Client: The target is immunity protein 42 of a polymorphic toxin system, from Flavobacterium.
Target sequence: MIIGNKETFAVELTIDENNPKMGYAKLWLQNIFLGTNEDLIYLNGYLIYLIDELLNSKKINLEVEKLTKIEIFNLLKSSLKKRSDYAIIGSTFTDDFEIYSYSKNDDLFVLWKLNGHNDIIFSDLEKYGNEIQFACISQKEVEQIKEKTLEIIKLSI
Starting nanobody sequence: QVQLVETGGGLVQAGGSLRLSCATSGFVTNIVTMGWYRQAPGKERELVASIFSTGSKEYADSVKGRFTISRDNAKNTISLEMNSLKPDDTAVYYCNIERNGSDDENNWGQGTQVTVSS

Backbone model:
């Protein structure tokens, strides 16, 4: 099922018939999906955690307005701290991706790429390019979609 | 490839108004950011105004209250309405687009000259 709008922000969700705490999911950000829905995950712990990481994105304190998406990605990756404050950890269904996110005003900016190598086993990622993806999504819409997703997960238990 | 064409520049007296327009070639999808930038001789290119896919807008402090950015989503065009123009607004104005799911190319127009005389 699709919760939300793929053109802005959506959750693609399939609840497991035998264990309704488990399922398959991926996110849609401006018509490009993030993650694989071929990995069985703990929905409340893995899917909702990823959405909360996006909602908790750090405010950008770097000048990004003149930068391309590649330059922004490399800037966020090159943080001199132990781990970039902008890195999104995610979970097993996003392990094949490198993900950064920042907030500006009431918007979330997400940059991601598929790591190109022969370890990718999921069929929905076989034709996924390794270009840097860049999306701008509304924090309010992400909050609304999170609430709808949580409601659906709870009703299936 | 996306081609960008700026129009609406010209010579105007201080206190006057101009409307810039930026058109895209063909149908463009997955736009993240559209914006106007300017570059005066001997200066770095600077942000003037931007509009995000969410509809949020951002303005440089020097143009707040005088300039208005707008977007026609059906045509993927942006406009910059410039009022109360000052000589310091004299520059070449460029439009720019950032997209999701495309090759990482610099999507800039040719620029349009705006000259504000005192």
């Amino acid at each position: 099922m699709i919760i939300g709008n793929k053109e802005t922000f959506a959750v693609e969700l399939t609840i497991d018939e035998n264990n309704p705490k488990m399922g398959y999911a991926k996110l849609w950000l401006q018509n490009i999906f993030l993650g694989t829905n071929e990995d069985l995950i703990y929905l409340n712990g893995y899917l909702i955690y990823l959405i909360d990481e996006l909602l908790n994105s750090k405010k950008i304190n770097l000048e990004v307005e003149k930068l391309t998406k590649i330059e922004i990605f490399n800037l966020l990756k090159s943080s001199l701290k132990k781990r970039s404050d902008y890195a999104i950890i995610g979970s097993t269904f996003t392990d094949d991706f490198e993900i950064y996110s920042y907030s500006k005003n009431d918007d979330l900016f997400v940059l991601w790429k598929l790591n190109g190598h022969n370890d990718i086993i999921f069929s929905d990622l076989e034709k996924y390019g390794n270009e840097i993806q860049f999306a701008c999504i509304s924090q309010k819409e992400v909050e609304q979609i999170k609430e709808k997703t949580l409601e659906i997960i709870k009703l299936s238990i | 490839q996306v081609q960008l064409v700026e129009t609406g520049g010209g010579l105007v007296q201080a206190g006057g108004s101009l409307r810039l327009s930026c058109a895209t070639s063909g149908f463009v999808t997955n736009i993240v950011t559209m914006g106007w930038y300017r570059q005066a001789p001997g200066k770095e290119r600077e942000l003037v105004a931007s509009i995000f896919s969410t509809g949020s807008k951002e303005y440089a402090d020097s143009v707040k209250g005088r300039f208005t950015i707008s977007r026609d989503n059906a045509k993927n065009t942006i406009s910059l309405e410039m009022n109360s123009l000052k000589p310091d607004d004299t520059a070449v104005y460029y439009c720019n687009i950032e997209r999701n799911g495309s090759d990482d190319e610099n999507n800039w127009g040719q620029g349009t000259q705006v000259t504000v005389s005192s």
Every structure here is computed, and so is every verdict on whether a change raises, lowers or preserves binding; none of it is measured.

Counting residues sequentially along each chain, the first candidate is N30G/V32I, both in the binder's CDR1 loop. Does it make this binder stickier to the target?

Consultant: No, it is predicted to be far less sticky. In the incumbent, Asn30 hydrogen-bonds to the target's Asn31, and Val32 packs against the target's Phe134, Ala135 and Cys136. With the pair in place, the model can't place either residue reliably. Glycine has no side chain and is very flexible, which may loosen the loop. The starting design remains the incumbent.

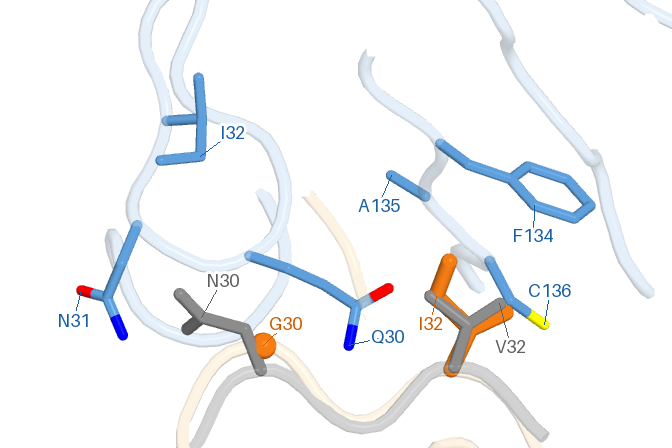
Close-up of N30G/V32I, with the old side chains gray, the new ones orange and the target's residues blue, including Asn31, Phe134, Ala135 and Cys136. Throughout, dashed lines are the polar contacts of just the one model drawn; the discussion ignores those that don't recur across predictions.

Client: True or false: with N30P/V32I, the binder no longer binds the target as well as the incumbent?

Consultant: True; it is predicted to bind much less well. The same two contacts are at stake, Asn30 with the target's Asn31 and Val32 with its Phe134 to Cys136 stretch, and again neither new residue has a trustworthy position. Proline is rigid where glycine is loose, so it may force the loop out of shape. Position 32 changes too, so position 30 can't take all the blame. The incumbent stands.

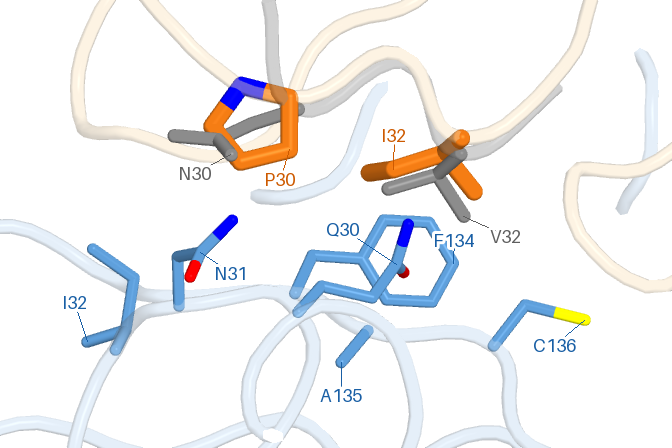
Close-up of N30P/V32I beside the target's Asn31, Phe134, Ala135 and Cys136.

Client: Rate V32A/R99L, one replacement in CDR1 and one in CDR3: helps, hurts, or neutral?

Consultant: Hurts, and by a large margin in the predictions. Val32 packs on the target's Phe134, Ala135 and Cys136, while Arg99 uses its backbone to hydrogen-bond to the target's Lys69. Neither contact can be read with confidence afterwards. Alanine is smaller than valine and probably covers less of that greasy patch; the share due to R99L is unknown. The incumbent is unchanged.

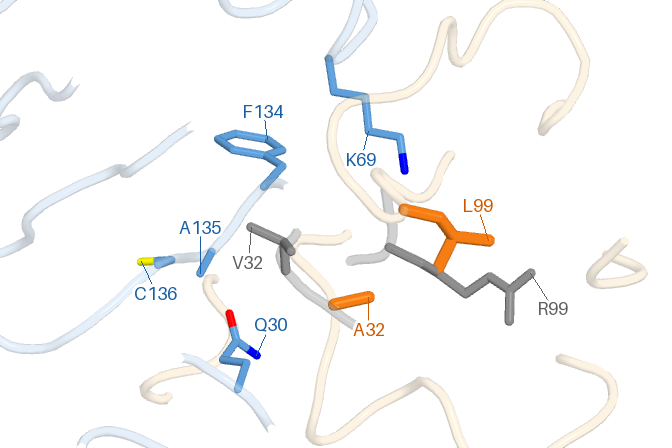
Close-up of V32A/R99L, laid onto the earlier design's pose, with the target's Lys69, Phe134, Ala135 and Cys136.

Client: With respect to the target, is F52M/D104S, in CDR2 and CDR3, predicted to be an improvement on the incumbent?

Consultant: No, roughly equal. Met52 packs on the target's Phe109 and Cys136 just as Phe52 does. Asp104 packs on the target's Lys69, and Ser104 only grazes it. Methionine is also large and hydrophobic, which may be why it substitutes well. The candidate isn't carried forward, so Phe52 and Asp104 stay.

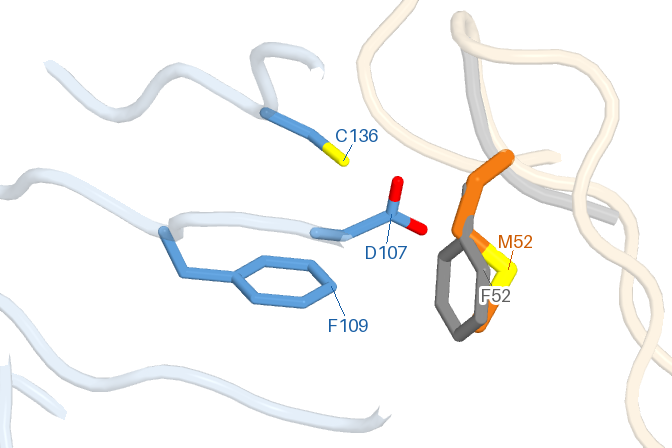
Close-up of F52M with the target's Asp107, Phe109 and Cys136.

Client: Would S53Y/T54I, two neighbors in CDR2, hurt how this binder sticks to the target?

Consultant: Yes, it's predicted to hurt badly. Ser53 hydrogen-bonds to the target's Gln30 and to the backbone of its Cys136. Thr54 hydrogen-bonds to the target's Asp107 and packs along Cys136, Ile137 and Ser138. The model gives no dependable placement for either new side chain. Isoleucine lacks threonine's hydroxyl, so it can't offer Asp107 the same partner, and tyrosine is much bulkier than serine. Which matters more is unresolved. The incumbent holds.

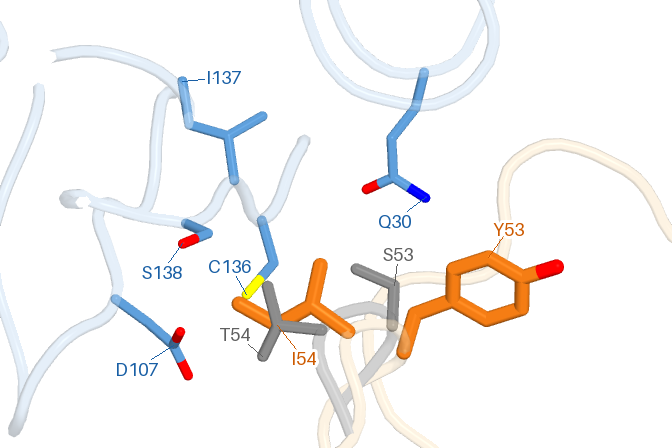
Close-up of S53Y/T54I, laid onto the earlier design's pose, with the target's Gln30, Asp107, Cys136, Ile137 and Ser138.

Client: Does V32L/E98N, in CDR1 and CDR3, make the binder stickier?

Consultant: No, much less sticky by prediction. Val32 and Glu98 both pack on the target's Phe134, with Val32 also covering Ala135 and Cys136. Neither replacement has a position worth reading. Leucine branches farther from the backbone than valine, so it may fit this spot poorly, though E98N could be equally responsible. The incumbent keeps its place.

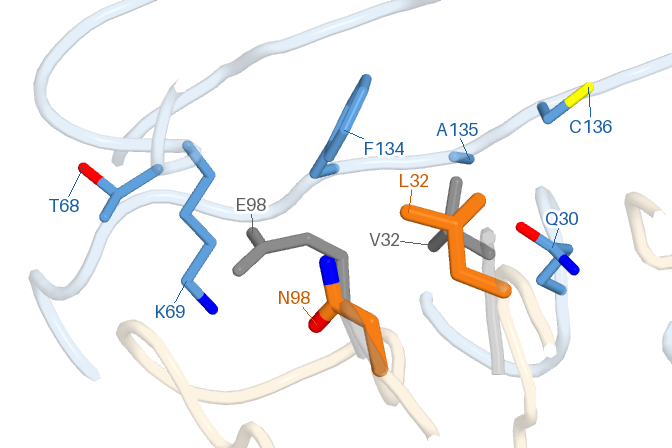
Close-up of V32L/E98N with the target's Lys69, Phe134, Ala135 and Cys136.

Client: True or false: with V32Y/S102W, in CDR1 and CDR3, the binder no longer binds as well as the incumbent?

Consultant: True; the predicted loss is large. Val32 sits on the target's Phe134, Ala135 and Cys136, and Ser102 hydrogen-bonds through its backbone to the target's Lys69. After the swap, both sites are too uncertain to interpret. Two large aromatic rings replace two small side chains, and there may not be room for them. The incumbent remains.

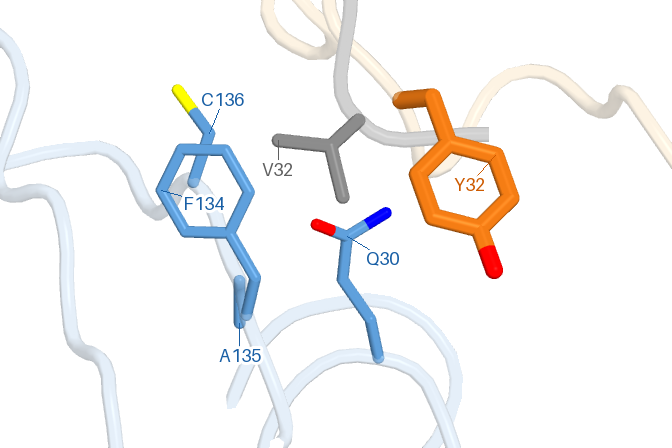
Close-up of V32Y, laid onto the earlier design's pose, with the target's Gln30, Phe134, Ala135 and Cys136.

Client: Rate T33I/E98M, in CDR1 and CDR3: helps, hurts, or neutral?

Consultant: Helps, according to the predictions. Thr33 has no lasting contact with the target, whereas Ile33 packs on its Glu65, Phe109 and Phe134. Glu98 packs on Phe134, and Met98 covers both Phe134 and Ile72. More hydrophobic surface against these residues is a plausible reason, though the two replacements aren't separated. The gain comes despite losing Asn30's hydrogen bond to the target's Asn31. This candidate becomes the incumbent, with Ile33 and Met98.

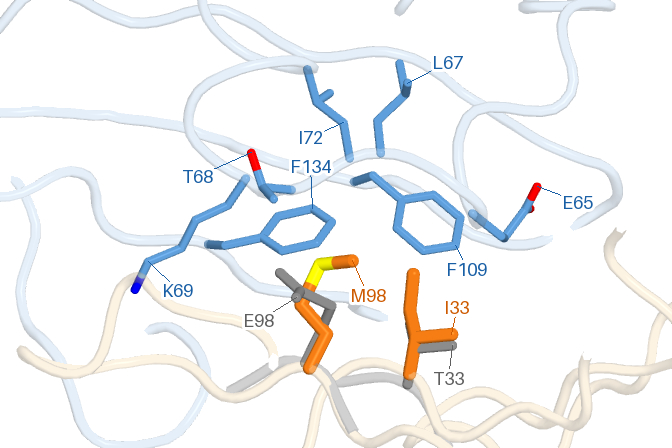
Close-up of T33I/E98M with the target's Glu65, Ile72, Phe109 and Phe134.

Client: With respect to the target, is I31A/S53A, in CDR1 and CDR2, predicted to be an improvement on the incumbent?

Consultant: Yes, an improvement. Ala31 keeps the backbone hydrogen bond that Ile31 makes to the target's Gln30. Ala53 gives up serine's hydrogen bond to the backbone of Cys136 and makes only slight contact there. Elsewhere, Met98 adds packing on the target's Glu65. These contacts don't clearly explain the gain. Ala31 and Ala53 join the incumbent.

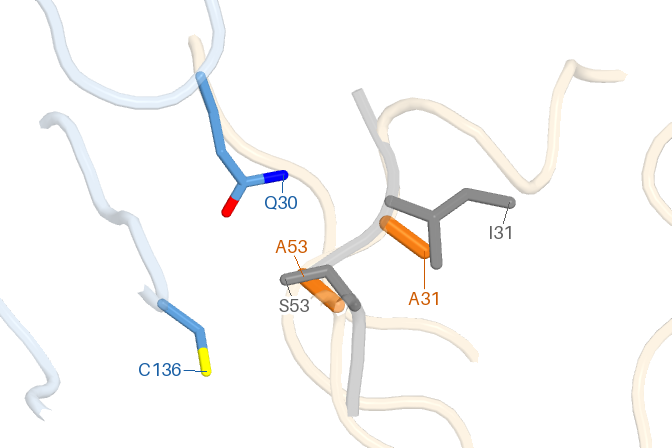
Close-up of I31A/S53A with the target's Gln30 and Cys136.

Client: Would E58W/D104M, in CDR2 and CDR3, hurt how the binder sticks?

Consultant: Yes, a large predicted loss. Glu58 forms a salt bridge with the target's Lys104 and hydrogen-bonds to its Asn105, though it also lies near the like-charged Glu65. Trp58 packs on Glu65 and Lys66 instead. Asp104 has only a faint contact with Lys69, and Met104 has none that lasts. Tryptophan's bulk may disturb its surroundings, since the binder's Tyr37 loses its packing on Glu65 and Lys66. The incumbent stays.

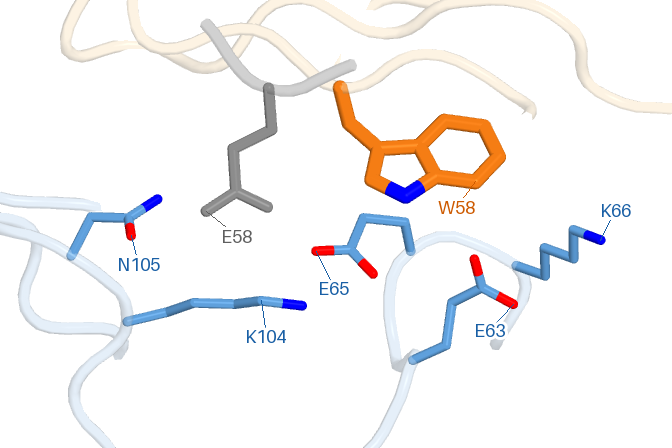
Close-up of E58W with the target's Glu63, Glu65, Lys66, Lys104 and Asn105.

Client: Does V32R/G101D, in CDR1 and CDR3, make this binder stickier?

Consultant: No, it's predicted to be far less sticky. Val32 now packs on the target's Phe109 as well as Phe134, Ala135 and Cys136, and Gly101 hydrogen-bonds through its backbone to Gln133. Neither interaction can be traced in the candidate. Arginine's positive charge is a poor match for a mostly hydrophobic patch, although G101D may contribute too. The incumbent is kept.

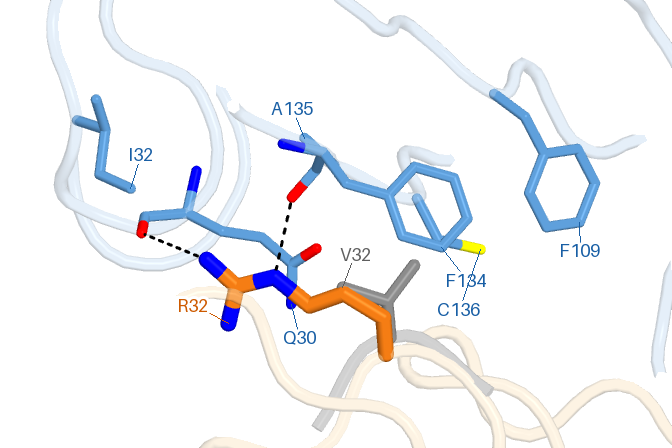
Close-up of V32R with the target's Phe109, Phe134, Ala135 and Cys136.

Client: True or false: with T54N/G101R, in CDR2 and CDR3, the binder no longer binds as well as the incumbent?

Consultant: True; it is predicted to bind far less well. Thr54 hydrogen-bonds to the target's Asp107 and packs on Cys136, Ile137 and Ser138, while the backbone of Gly101 bonds to Gln133. The new residues have no reliable positions. Arginine puts a long side chain where glycine has none, which could crowd the contact, but T54N isn't cleared. The incumbent stands.

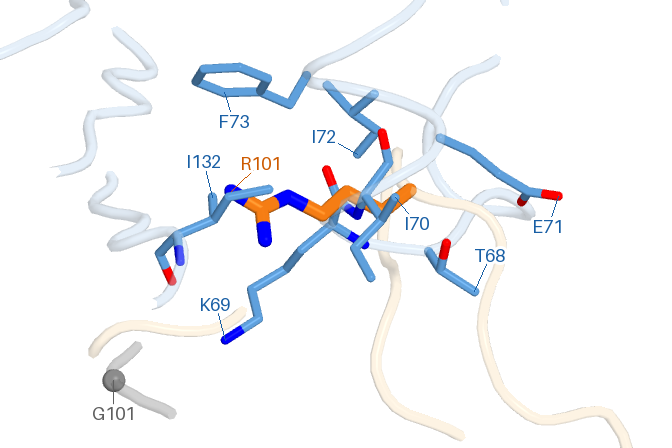
Close-up of G101R, laid onto the earlier design's pose, with the target's Lys69, Ile72 and Ile132 among the residues drawn.

Client: Rate V32W/I33S, side by side in CDR1: helps, hurts, or neutral?

Consultant: Hurts, with a large predicted drop. Val32 and Ile33 together cover the target's Phe109 and Phe134, with Val32 also on Ala135 and Cys136 and Ile33 on Glu65. The model loses track of both. Serine is small and polar, so it likely can't replace isoleucine's packing, and tryptophan may be too big next door. The incumbent is untouched.

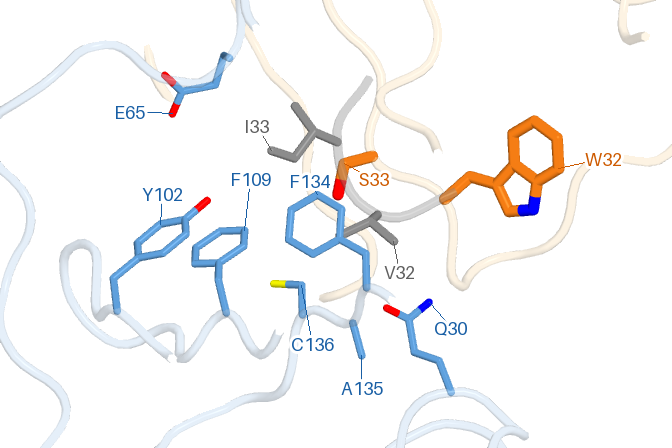
Close-up of V32W/I33S, laid onto the earlier design's pose, with the target's Glu65, Phe109, Phe134, Ala135 and Cys136.

Client: With respect to the target, is V32I/E58Y, in CDR1 and CDR2, predicted to be an improvement?

Consultant: No, roughly equal. Ile32 keeps valine's packing on the target's Phe134, Ala135 and Cys136 but loses Phe109. Tyr58 gives up the salt bridge with Lys104, and instead hydrogen-bonds to and packs on Glu63. Isoleucine resembles valine in shape and greasiness, which may explain why it is tolerated here. The candidate is set aside, so Val32 and Glu58 remain.

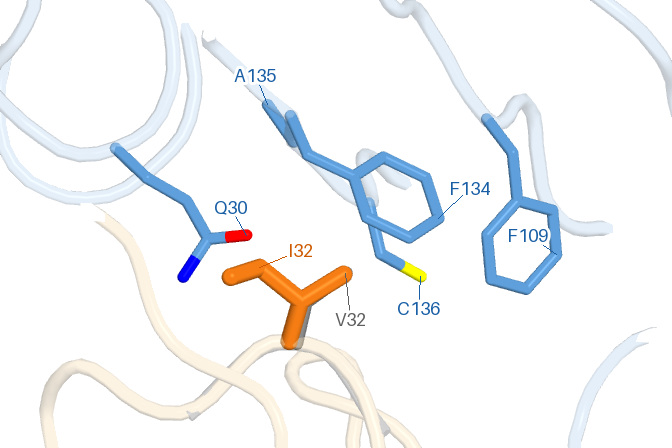
Close-up of V32I with the target's Phe109, Phe134, Ala135 and Cys136.

Client: Would T54H/S56N, both in CDR2, hurt how the binder sticks?

Consultant: Yes, the predicted harm is large. His54 still packs on the target's Cys136, Ile137 and Ser138, and gains hydrogen bonds to the backbone of Cys136 and Ser138. It loses threonine's contacts with Asp107, however. Asn56 keeps serine's hydrogen bond to that same aspartate. Losing the Thr54–Asp107 pairing is a possible cause, but the contacts don't fully account for so big a drop. The incumbent survives.

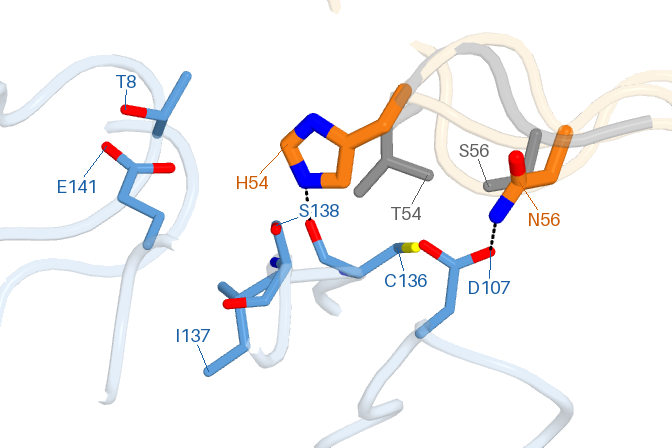
Close-up of T54H/S56N with the target's Thr8, Asp107, Cys136, Ile137 and Ser138.

Client: Does E58D/R99W, in CDR2 and CDR3, make this binder stickier?

Consultant: Yes, stickier, by prediction. Asp58 keeps the salt bridge with the target's Lys104 and no longer sits close to Glu65. Arg99 has only a weak contact with Lys69, while Trp99 hydrogen-bonds to it through its backbone. The shorter acid may ease repulsion from Glu65 while still pairing with the lysine, but R99W could matter as much. The candidate becomes the incumbent.

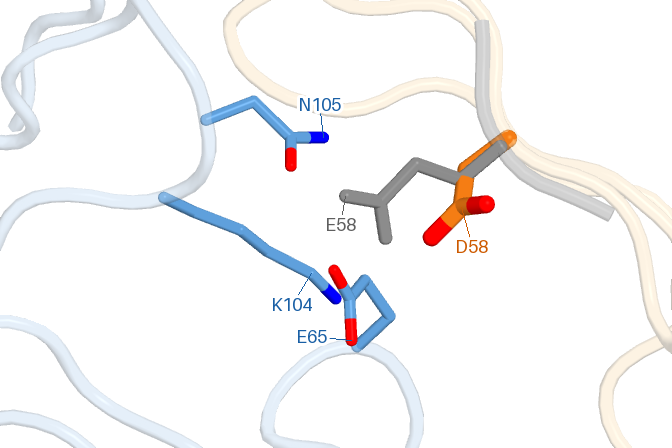
Close-up of E58D with the target's Glu65, Lys104 and Asn105.

Client: Which design is best overall?

Consultant: This one, carrying I31A, T33I, S53A, E58D, E98M and R99W, and predicted to bind far better than the start.
Best design sequence: QVQLVETGGGLVQAGGSLRLSCATSGFVTNAVIMGWYRQAPGKERELVASIFATGSKDYADSVKGRFTISRDNAKNTISLEMNSLKPDDTAVYYCNIMWNGSDDENNWGQGTQVTVSS

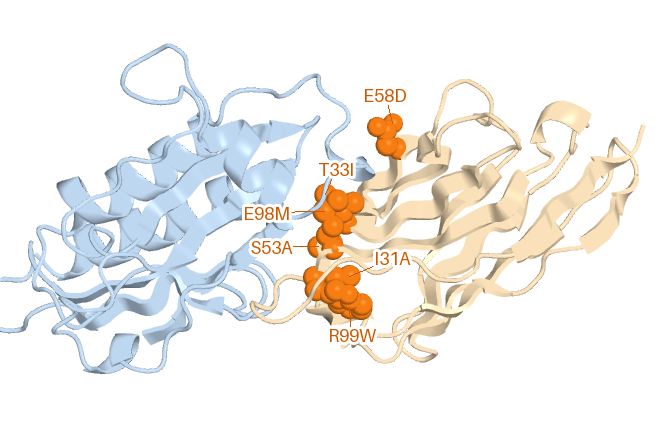
The whole final complex, with the target pale blue, the binder pale orange and the side chains that differ from the start shown as orange spheres.

Client: So what does this target want from a binder?

Consultant: The predictions favor a hydrophobic core with a few well-placed polar contacts around it. Because the replacements come in pairs, most of these lessons are tentative.

In CDR1, position 32 wants a compact, branched aliphatic side chain against the target's Phe134, Ala135 and Cys136. Valine serves throughout, and isoleucine holds level in one pair but falls in two others that also change Asn30. Alanine, leucine, arginine and the large aromatics all appear in losing pairs. Isoleucine suits position 33, alanine is accepted at 31, and Asn30 is best left alone.

In CDR2, Thr54 looks worth keeping for Asp107 and the strand beside it, as every pair that replaces it loses heavily. Position 53 accepts alanine, and position 52 a large hydrophobic residue. At 58, a short acid facing Lys104 is favored; tyrosine is tolerated, while tryptophan appears in a losing pair.

In CDR3, methionine at 98 suits Phe134 and Ile72, and tryptophan at 99 belongs to a winning pair. Gly101 is best kept, since both pairs that give it a side chain fail. Above all, avoid charge or excess bulk at position 32.